Fitting an antibody to a charged helical face

How does an antibody grip a surface that mixes many charged side chains with a few greasy ones? Charged groups give up water reluctantly unless they find a partner, while hydrocarbon needs a close fit. The mostly helical, glutamate-rich site on this target, a putative pterin-4-alpha-carbinolamine dehydratase from Nocardia, poses both problems. All structures and binding verdicts here are computed predictions, not measurements.

Target: MPMNIRAVLGVDYDTGIEMVGEIGKVAIELEHRPDIDIRWTGLRIPMTTHTAGDVITELDFLLIDRIDEIARSHGAR

Starting antibody Fv: VH: QVQLVQSGAEVKKPGSSVKVSCKASGGDLRTNKISWVRQAPGQGLEWMGSILPLIGKLNYAQKFQGRVTITADESTSTAYMELSSLRSEDTAVYYCARTTAFRIDHWGQGTLVTVSS VL: DIQMTQSPSSVSASVGDRVTITCRASQGIYNELNWYQQKPGKAPKLLIYAASRLHSGVPSRFSGSGSGTDFTLTISSLQPEDFATYYCQQTAKGNTFGQGTKVEIK

Numbering runs sequentially along each chain, and binder residues are labelled heavy or light. The starting design is the first running best. In its model, heavy L52, L54 and I55 in CDR-H2 cover target L30 and L59, and heavy F102 in CDR-H3 lies against target K25, I28 and E29. Salt bridges join heavy R30, K57 and R103 to target E58, E31 and E22, and light E32 and R53 to target K25 and E18, respectively.

What does heavy T31D + light Y49D do? It is predicted to weaken binding. Heavy T31 in CDR-H1 touched target L62 and made a backbone hydrogen bond to R66, while light Y49, a framework residue, grazed target E22 and S73. The variant has no reliable pose, but adding carboxylates near an acidic face plausibly causes repulsion.

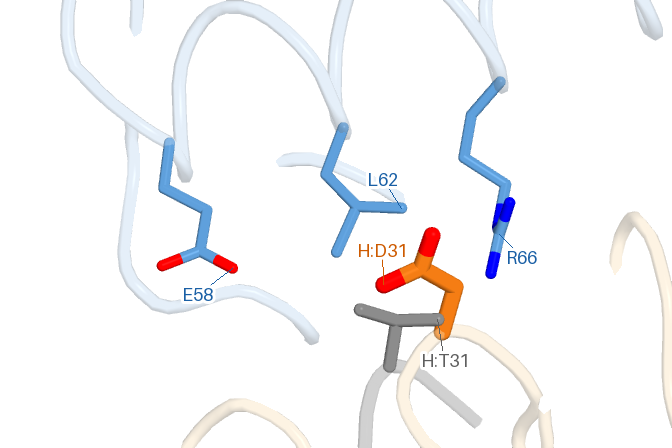
Heavy T31D beside target E58, L62 and R66, with the old side chain gray, the new one orange and target residues blue, as in all close-ups. Only one of the repeated predictions is pictured each time, with dashes for its possible hydrogen bonds; the text counts only contacts that most of the models share.

How does heavy L54P + heavy A101S fare? The pair is expected to hurt badly. Heavy L54 rested against target E58 and L59, and the backbone of heavy A101 hydrogen-bonded to target E29. The variant cannot be placed with confidence. Proline may distort CDR-H2 and shrink its nonpolar surface, though the serine could share the blame.

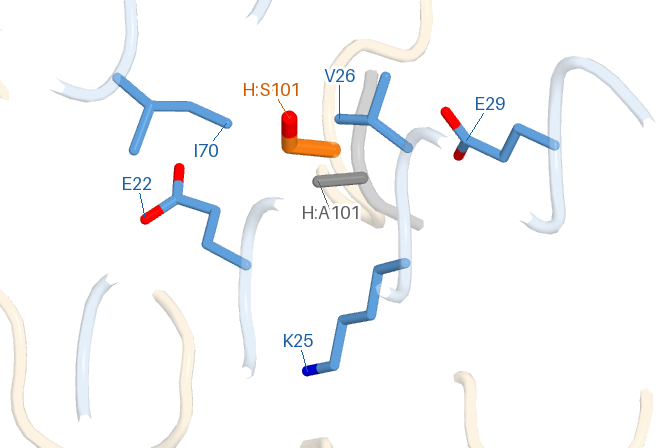
Heavy A101S, laid onto the earlier design's pose, with target E22, K25, V26, E29 and I70.

What about heavy L54I + light N31K? This is predicted to strengthen binding, and it becomes the running best. Heavy I54 keeps leucine's contacts with target E58 and L59 and also reaches L62. Light N31 in CDR-L1 brushed target K25, whereas the lysine finds no lasting partner. Isoleucine's branched shape may fit the leucine patch better, although the lysine's charge could also help at a distance.

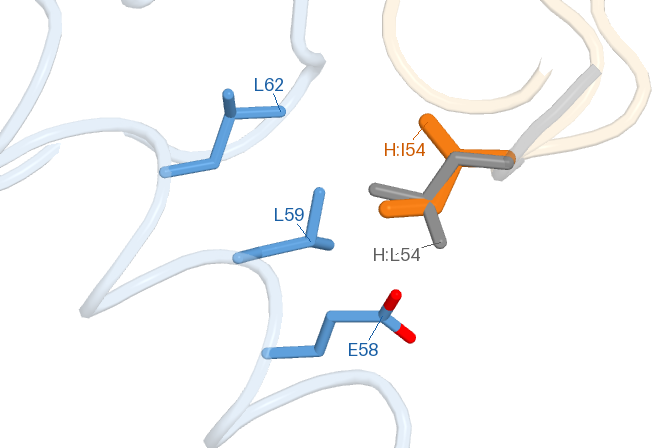
Heavy L54I with target E58, L59 and L62.

What follows from heavy R30E + heavy T31L + heavy T100R? Predicted binding weakens sharply. The salt bridge from heavy R30 to target E58 gives way to a meeting of like charges. Heavy L31 keeps the backbone bond to target R66 but misses L62, and heavy I54 slips off target E58. Heavy R100 replaces a marginal threonine contact with salt bridges to target D65 and E69, yet also presses against positive R66. The repulsions and lost packing apparently outweigh the new bridges.

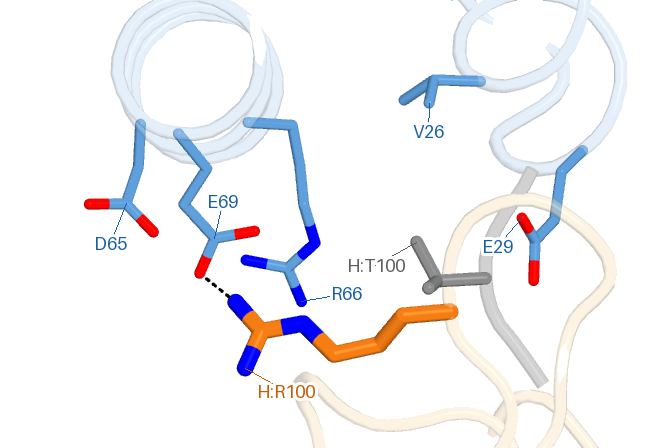
Heavy T100R with target V26, E29, D65, R66 and E69.

How does heavy T31G + heavy I55T + heavy F102L compare? It is expected to hurt a great deal. Heavy G31 retains the backbone bond to target R66 but has no side chain for L62. Heavy I55 nestled against target L30, E31 and L59, whereas threonine only skims the leucines. Heavy L102 still meets target K25 and E29 but loses I28 and the backbone bond to E29. Each mutation removes nonpolar bulk, which probably loosens the fit.

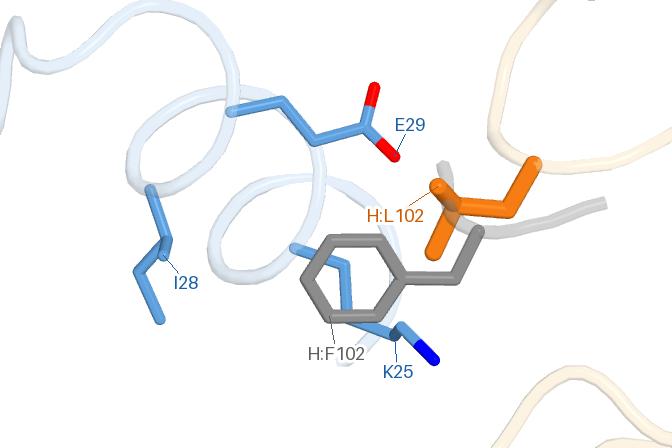
Heavy F102L with target K25, I28 and E29.

What is the effect of heavy R30K + light Y49F? Binding is predicted to weaken. Heavy K30 still forms a salt bridge with target E58, and light F49 sits more firmly against target E22 than the tyrosine did, although heavy K57 loses its packing against target E31. These contacts do not clearly explain the decline. Arginine's broader hydrogen-bonding group or tyrosine's hydroxyl may matter.

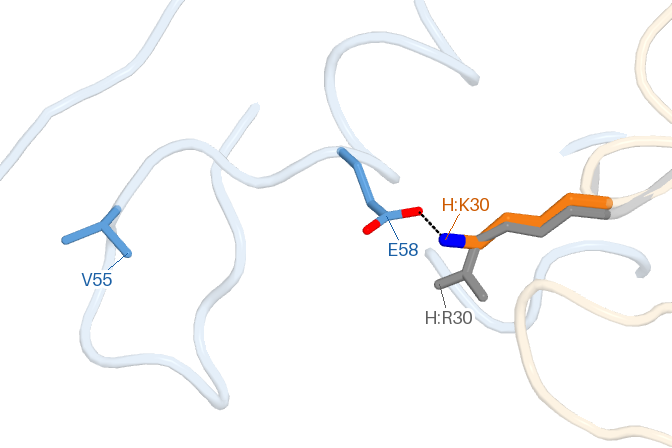
Heavy R30K with target V55 and E58.

Where does heavy T31Y + light R53S lead? It is expected to hurt. Heavy Y31 keeps threonine's contacts and adds packing and a hydrogen bond with target E58, while heavy F102 gains target V26. But light R53 in CDR-L2 had a salt bridge to target E18 and hydrogen bonds to H74 and the S73 backbone, and serine holds none of them. Losing that anchor is the likelier cause.

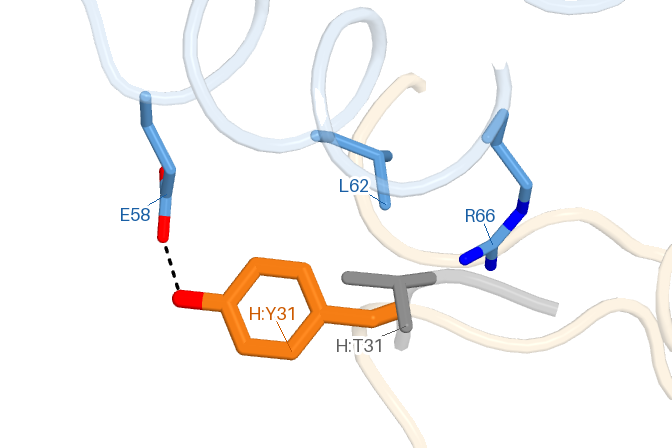
Heavy T31Y with target E58, L62 and R66.

What happens with heavy N32I + heavy K57F + heavy F102L? The set is predicted to weaken binding. Heavy I32 gives up asparagine's faint contact with target R66, and heavy F57 loses lysine's packing and salt bridge with target E31. Heavy L102 shifts to target E22, K25, V26 and I70, leaving I28 and E29, and heavy L52 lifts off target L30. New greasy contacts seem unable to repay these losses.

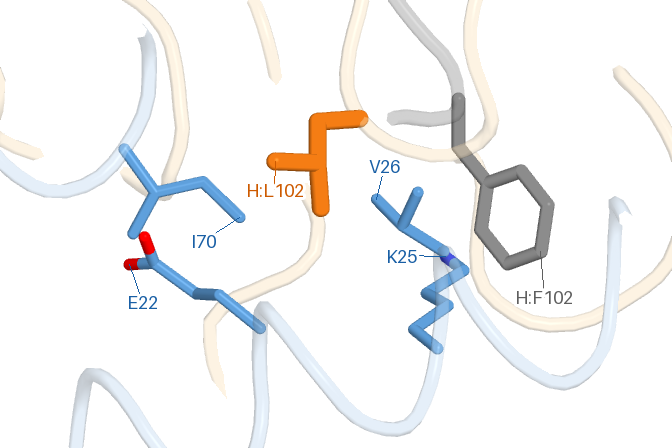
Heavy F102L, with the old binder laid onto the new pose, beside target E22, K25, V26 and I70.

And heavy R30L + heavy F102Y? Weaker binding is predicted. Heavy L30 cannot form arginine's salt bridge with target E58 and makes no stable contact. Heavy Y102 stays against target K25 and E29, hydrogen-bonding to the latter, but loses I28. The missing bridge is a plausible cause, though the tyrosine may contribute.

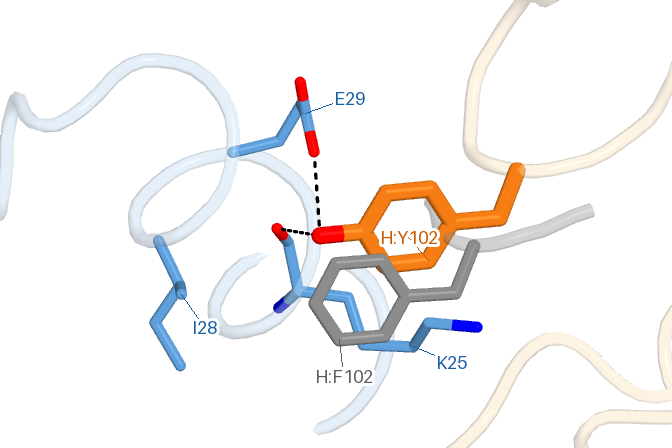
Heavy F102Y with target K25, I28 and E29.

What comes of heavy N32S + heavy T99K? It is expected to hurt severely. Heavy N32 and T99 only grazed target R66 and E29, respectively, and the variant yields no trustworthy pose. Such faint contacts do not explain so large a loss. These residues may support the loops, or a long lysine may not fit at the base of CDR-H3.

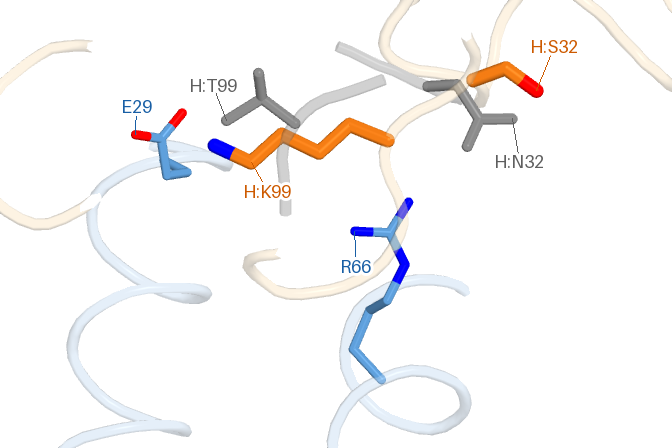
Heavy T99K and heavy N32S with target E29 and R66.

How does heavy L52A + heavy I55H turn out? It is predicted to weaken binding greatly. Both original residues touched target L30, and heavy I55 also met target E31 and L59. No dependable pose emerges, but small alanine and polar histidine would presumably cover those leucines poorly.

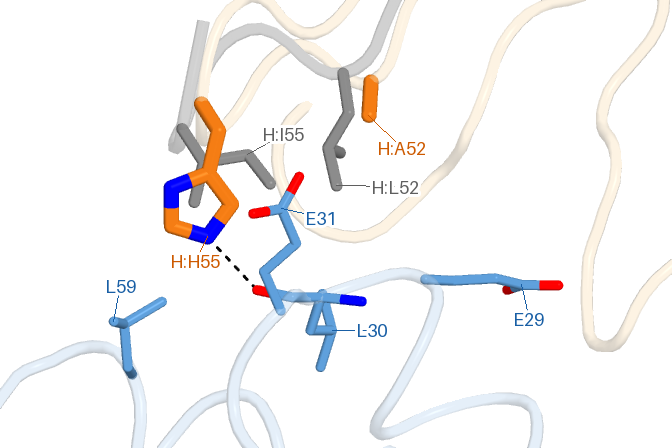
Heavy I55H and heavy L52A with target E29, L30, E31 and L59.

What does heavy T31Y + heavy A101L bring? It is expected to help, and both mutations join the running best. Heavy Y31 again adds packing and a hydrogen bond with target E58, and heavy F102 again gains target V26. Heavy L101 trades alanine's backbone bond to target E29 for contact with R66, E69 and I70. Leucine suits both I70 and the hydrocarbon stems of charged residues. Either mutation may drive the gain, and tyrosine's earlier setback now looks more attributable to light R53S.

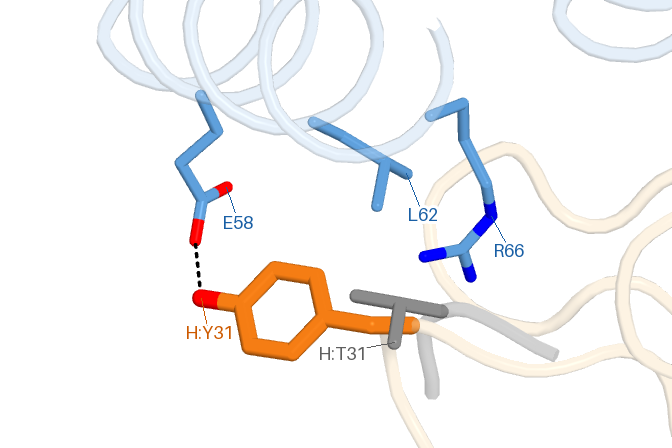
Heavy T31Y with target E58, L62 and R66.

What results from heavy L29I + heavy T99D + heavy T100H? The combination is predicted to strengthen binding, and all three are carried forward. Heavy positions 29 and 99 have no lasting target contact before or after. Heavy T100 just reached target E69, whereas histidine lies against R66 and E69 and hydrogen-bonds to E69. Light T91 also gains a hydrogen bond to target K25. Unlike arginine, a mostly neutral histidine can engage the glutamate without repelling R66, though the other mutations may help by shaping the loops.

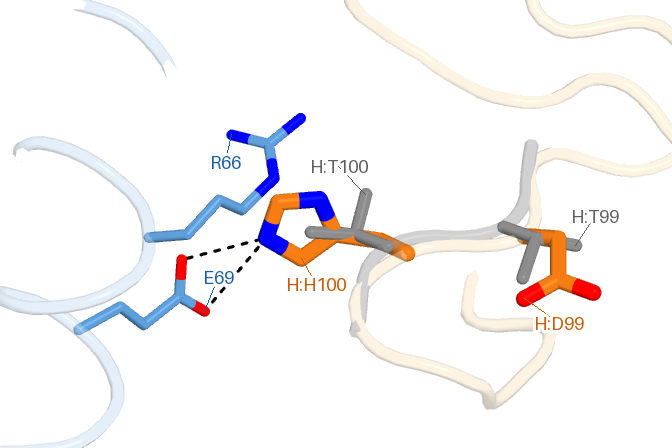
Heavy T100H and heavy T99D with target R66 and E69.

What does heavy K33P + light E32W do? Predicted binding stays about the same, so the running best stands. Heavy K33 has a salt bridge to target E29 in the running best; proline keeps only the packing, and heavy D99 ends up near that like charge. Light W32 swaps glutamate's bridge to target K25 for broad contact with G21, E22 and K25, while light T91 loses its hydrogen bond. The ring's extra surface may offset the polar losses.

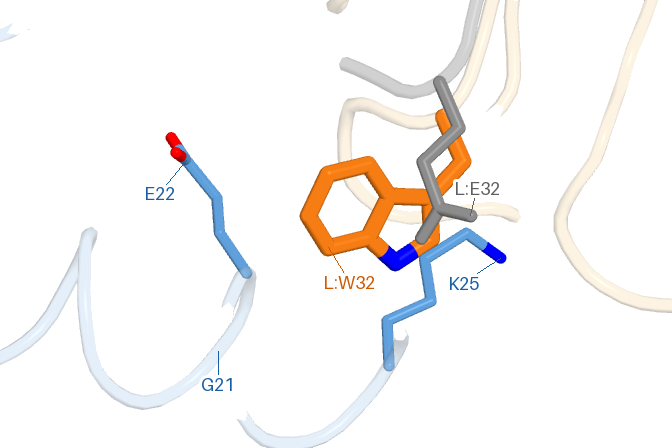
Light E32W with target G21, E22 and K25.

How about heavy D28T + heavy N32H? It is expected to make little difference, and neither is kept. Heavy position 28 stays clear of the target, and heavy H32 brushes target R66 just as asparagine did. Both positions sit at the margin, which fits the outcome.

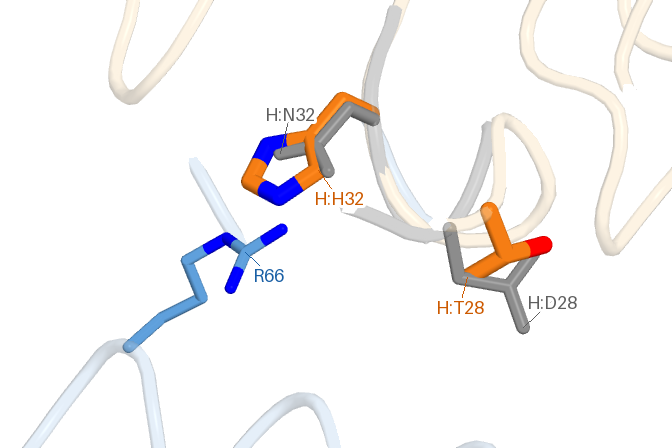
Heavy N32H and heavy D28T with target R66.

What follows from heavy Y31L + heavy L101G + light E32Y? It is expected to hurt. Heavy L31 loses tyrosine's hold on target E58, L62 and R66, and heavy G101 leaves target E69 and I70, hardly reaching R66. Light Y32 touches target K25 without the salt bridge. Heavy I54 also loses target E58 and L62, and light T91 its hydrogen bond, suggesting that the loosening spreads to neighbours.

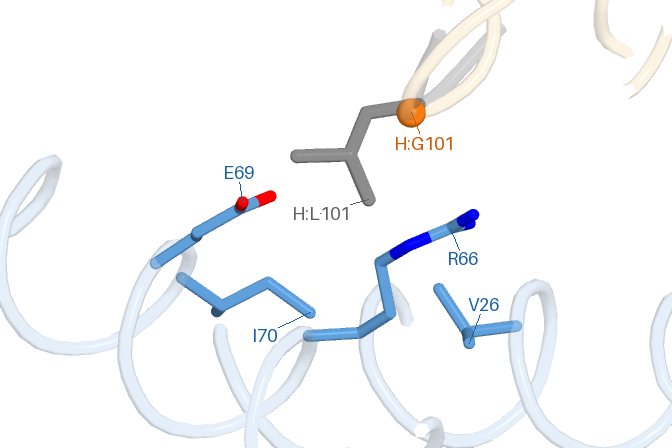
Heavy L101G with target V26, R66, E69 and I70.

How does heavy K33P + heavy P53A + light E32W compare? Binding is predicted to be essentially unchanged. As before, heavy P33 and light W32 give up their bridges to target E29 and K25, the tryptophan spreads over G21, E22 and K25, and light T91 loses its bond. Heavy position 53 stays off the target. Light K31 gains a salt bridge to target E22, yet adding heavy P53A brings no evident benefit.

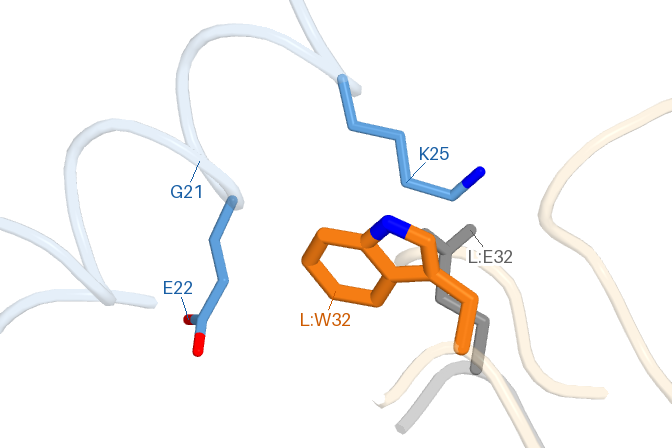
Light E32W with target G21, E22 and K25.

The best design overall carries heavy L29I + T31Y + L54I + T99D + T100H + A101L and light N31K. It is predicted to bind far better than the start, with moderate confidence in the modelled interface.

Final sequence: VH: QVQLVQSGAEVKKPGSSVKVSCKASGGDIRYNKISWVRQAPGQGLEWMGSILPIIGKLNYAQKFQGRVTITADESTSTAYMELSSLRSEDTAVYYCARDHLFRIDHWGQGTLVTVSS VL: DIQMTQSPSSVSASVGDRVTITCRASQGIYKELNWYQQKPGKAPKLLIYAASRLHSGVPSRFSGSGSGTDFTLTISSLQPEDFATYYCQQTAKGNTFGQGTKVEIK

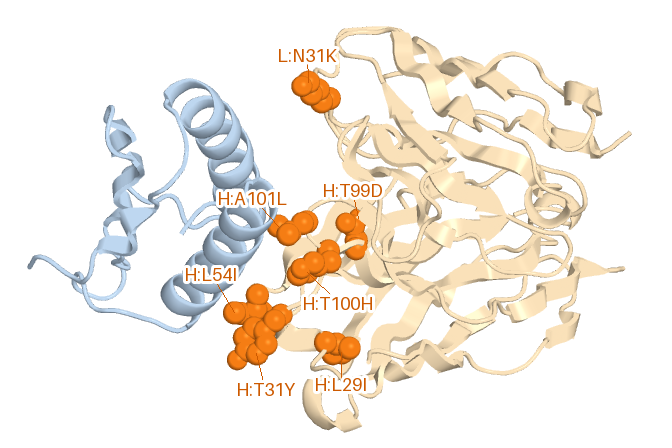
The final complex, with the target pale blue, the binder pale orange and side chains that differ from the start as orange spheres.

What does this target want from a binder? Since mutations came in groups, individual preferences are inferences. The predictions favor aliphatic side chains at heavy 52, 54 and 55 over target L30, L59 and L62, and phenylalanine at heavy 102 against target K25, V26 and E29. They also favor residues that fill space beside the helices: tyrosine at heavy 31 by target E58 and L62, and histidine and leucine at heavy 100 and 101 along target R66, E69 and I70.

Around this core, they favor arginine at heavy 30 for target E58, lysine at heavy 57 for target E31, and arginine at light 53, which ends up hydrogen-bonded to target S73. The bridges from heavy K33 and light E32 appear exchangeable for proline and tryptophan together. The predictions disfavor shrinking the nonpolar core, removing the anchoring positive residues, and setting like charges against target E58 or R66.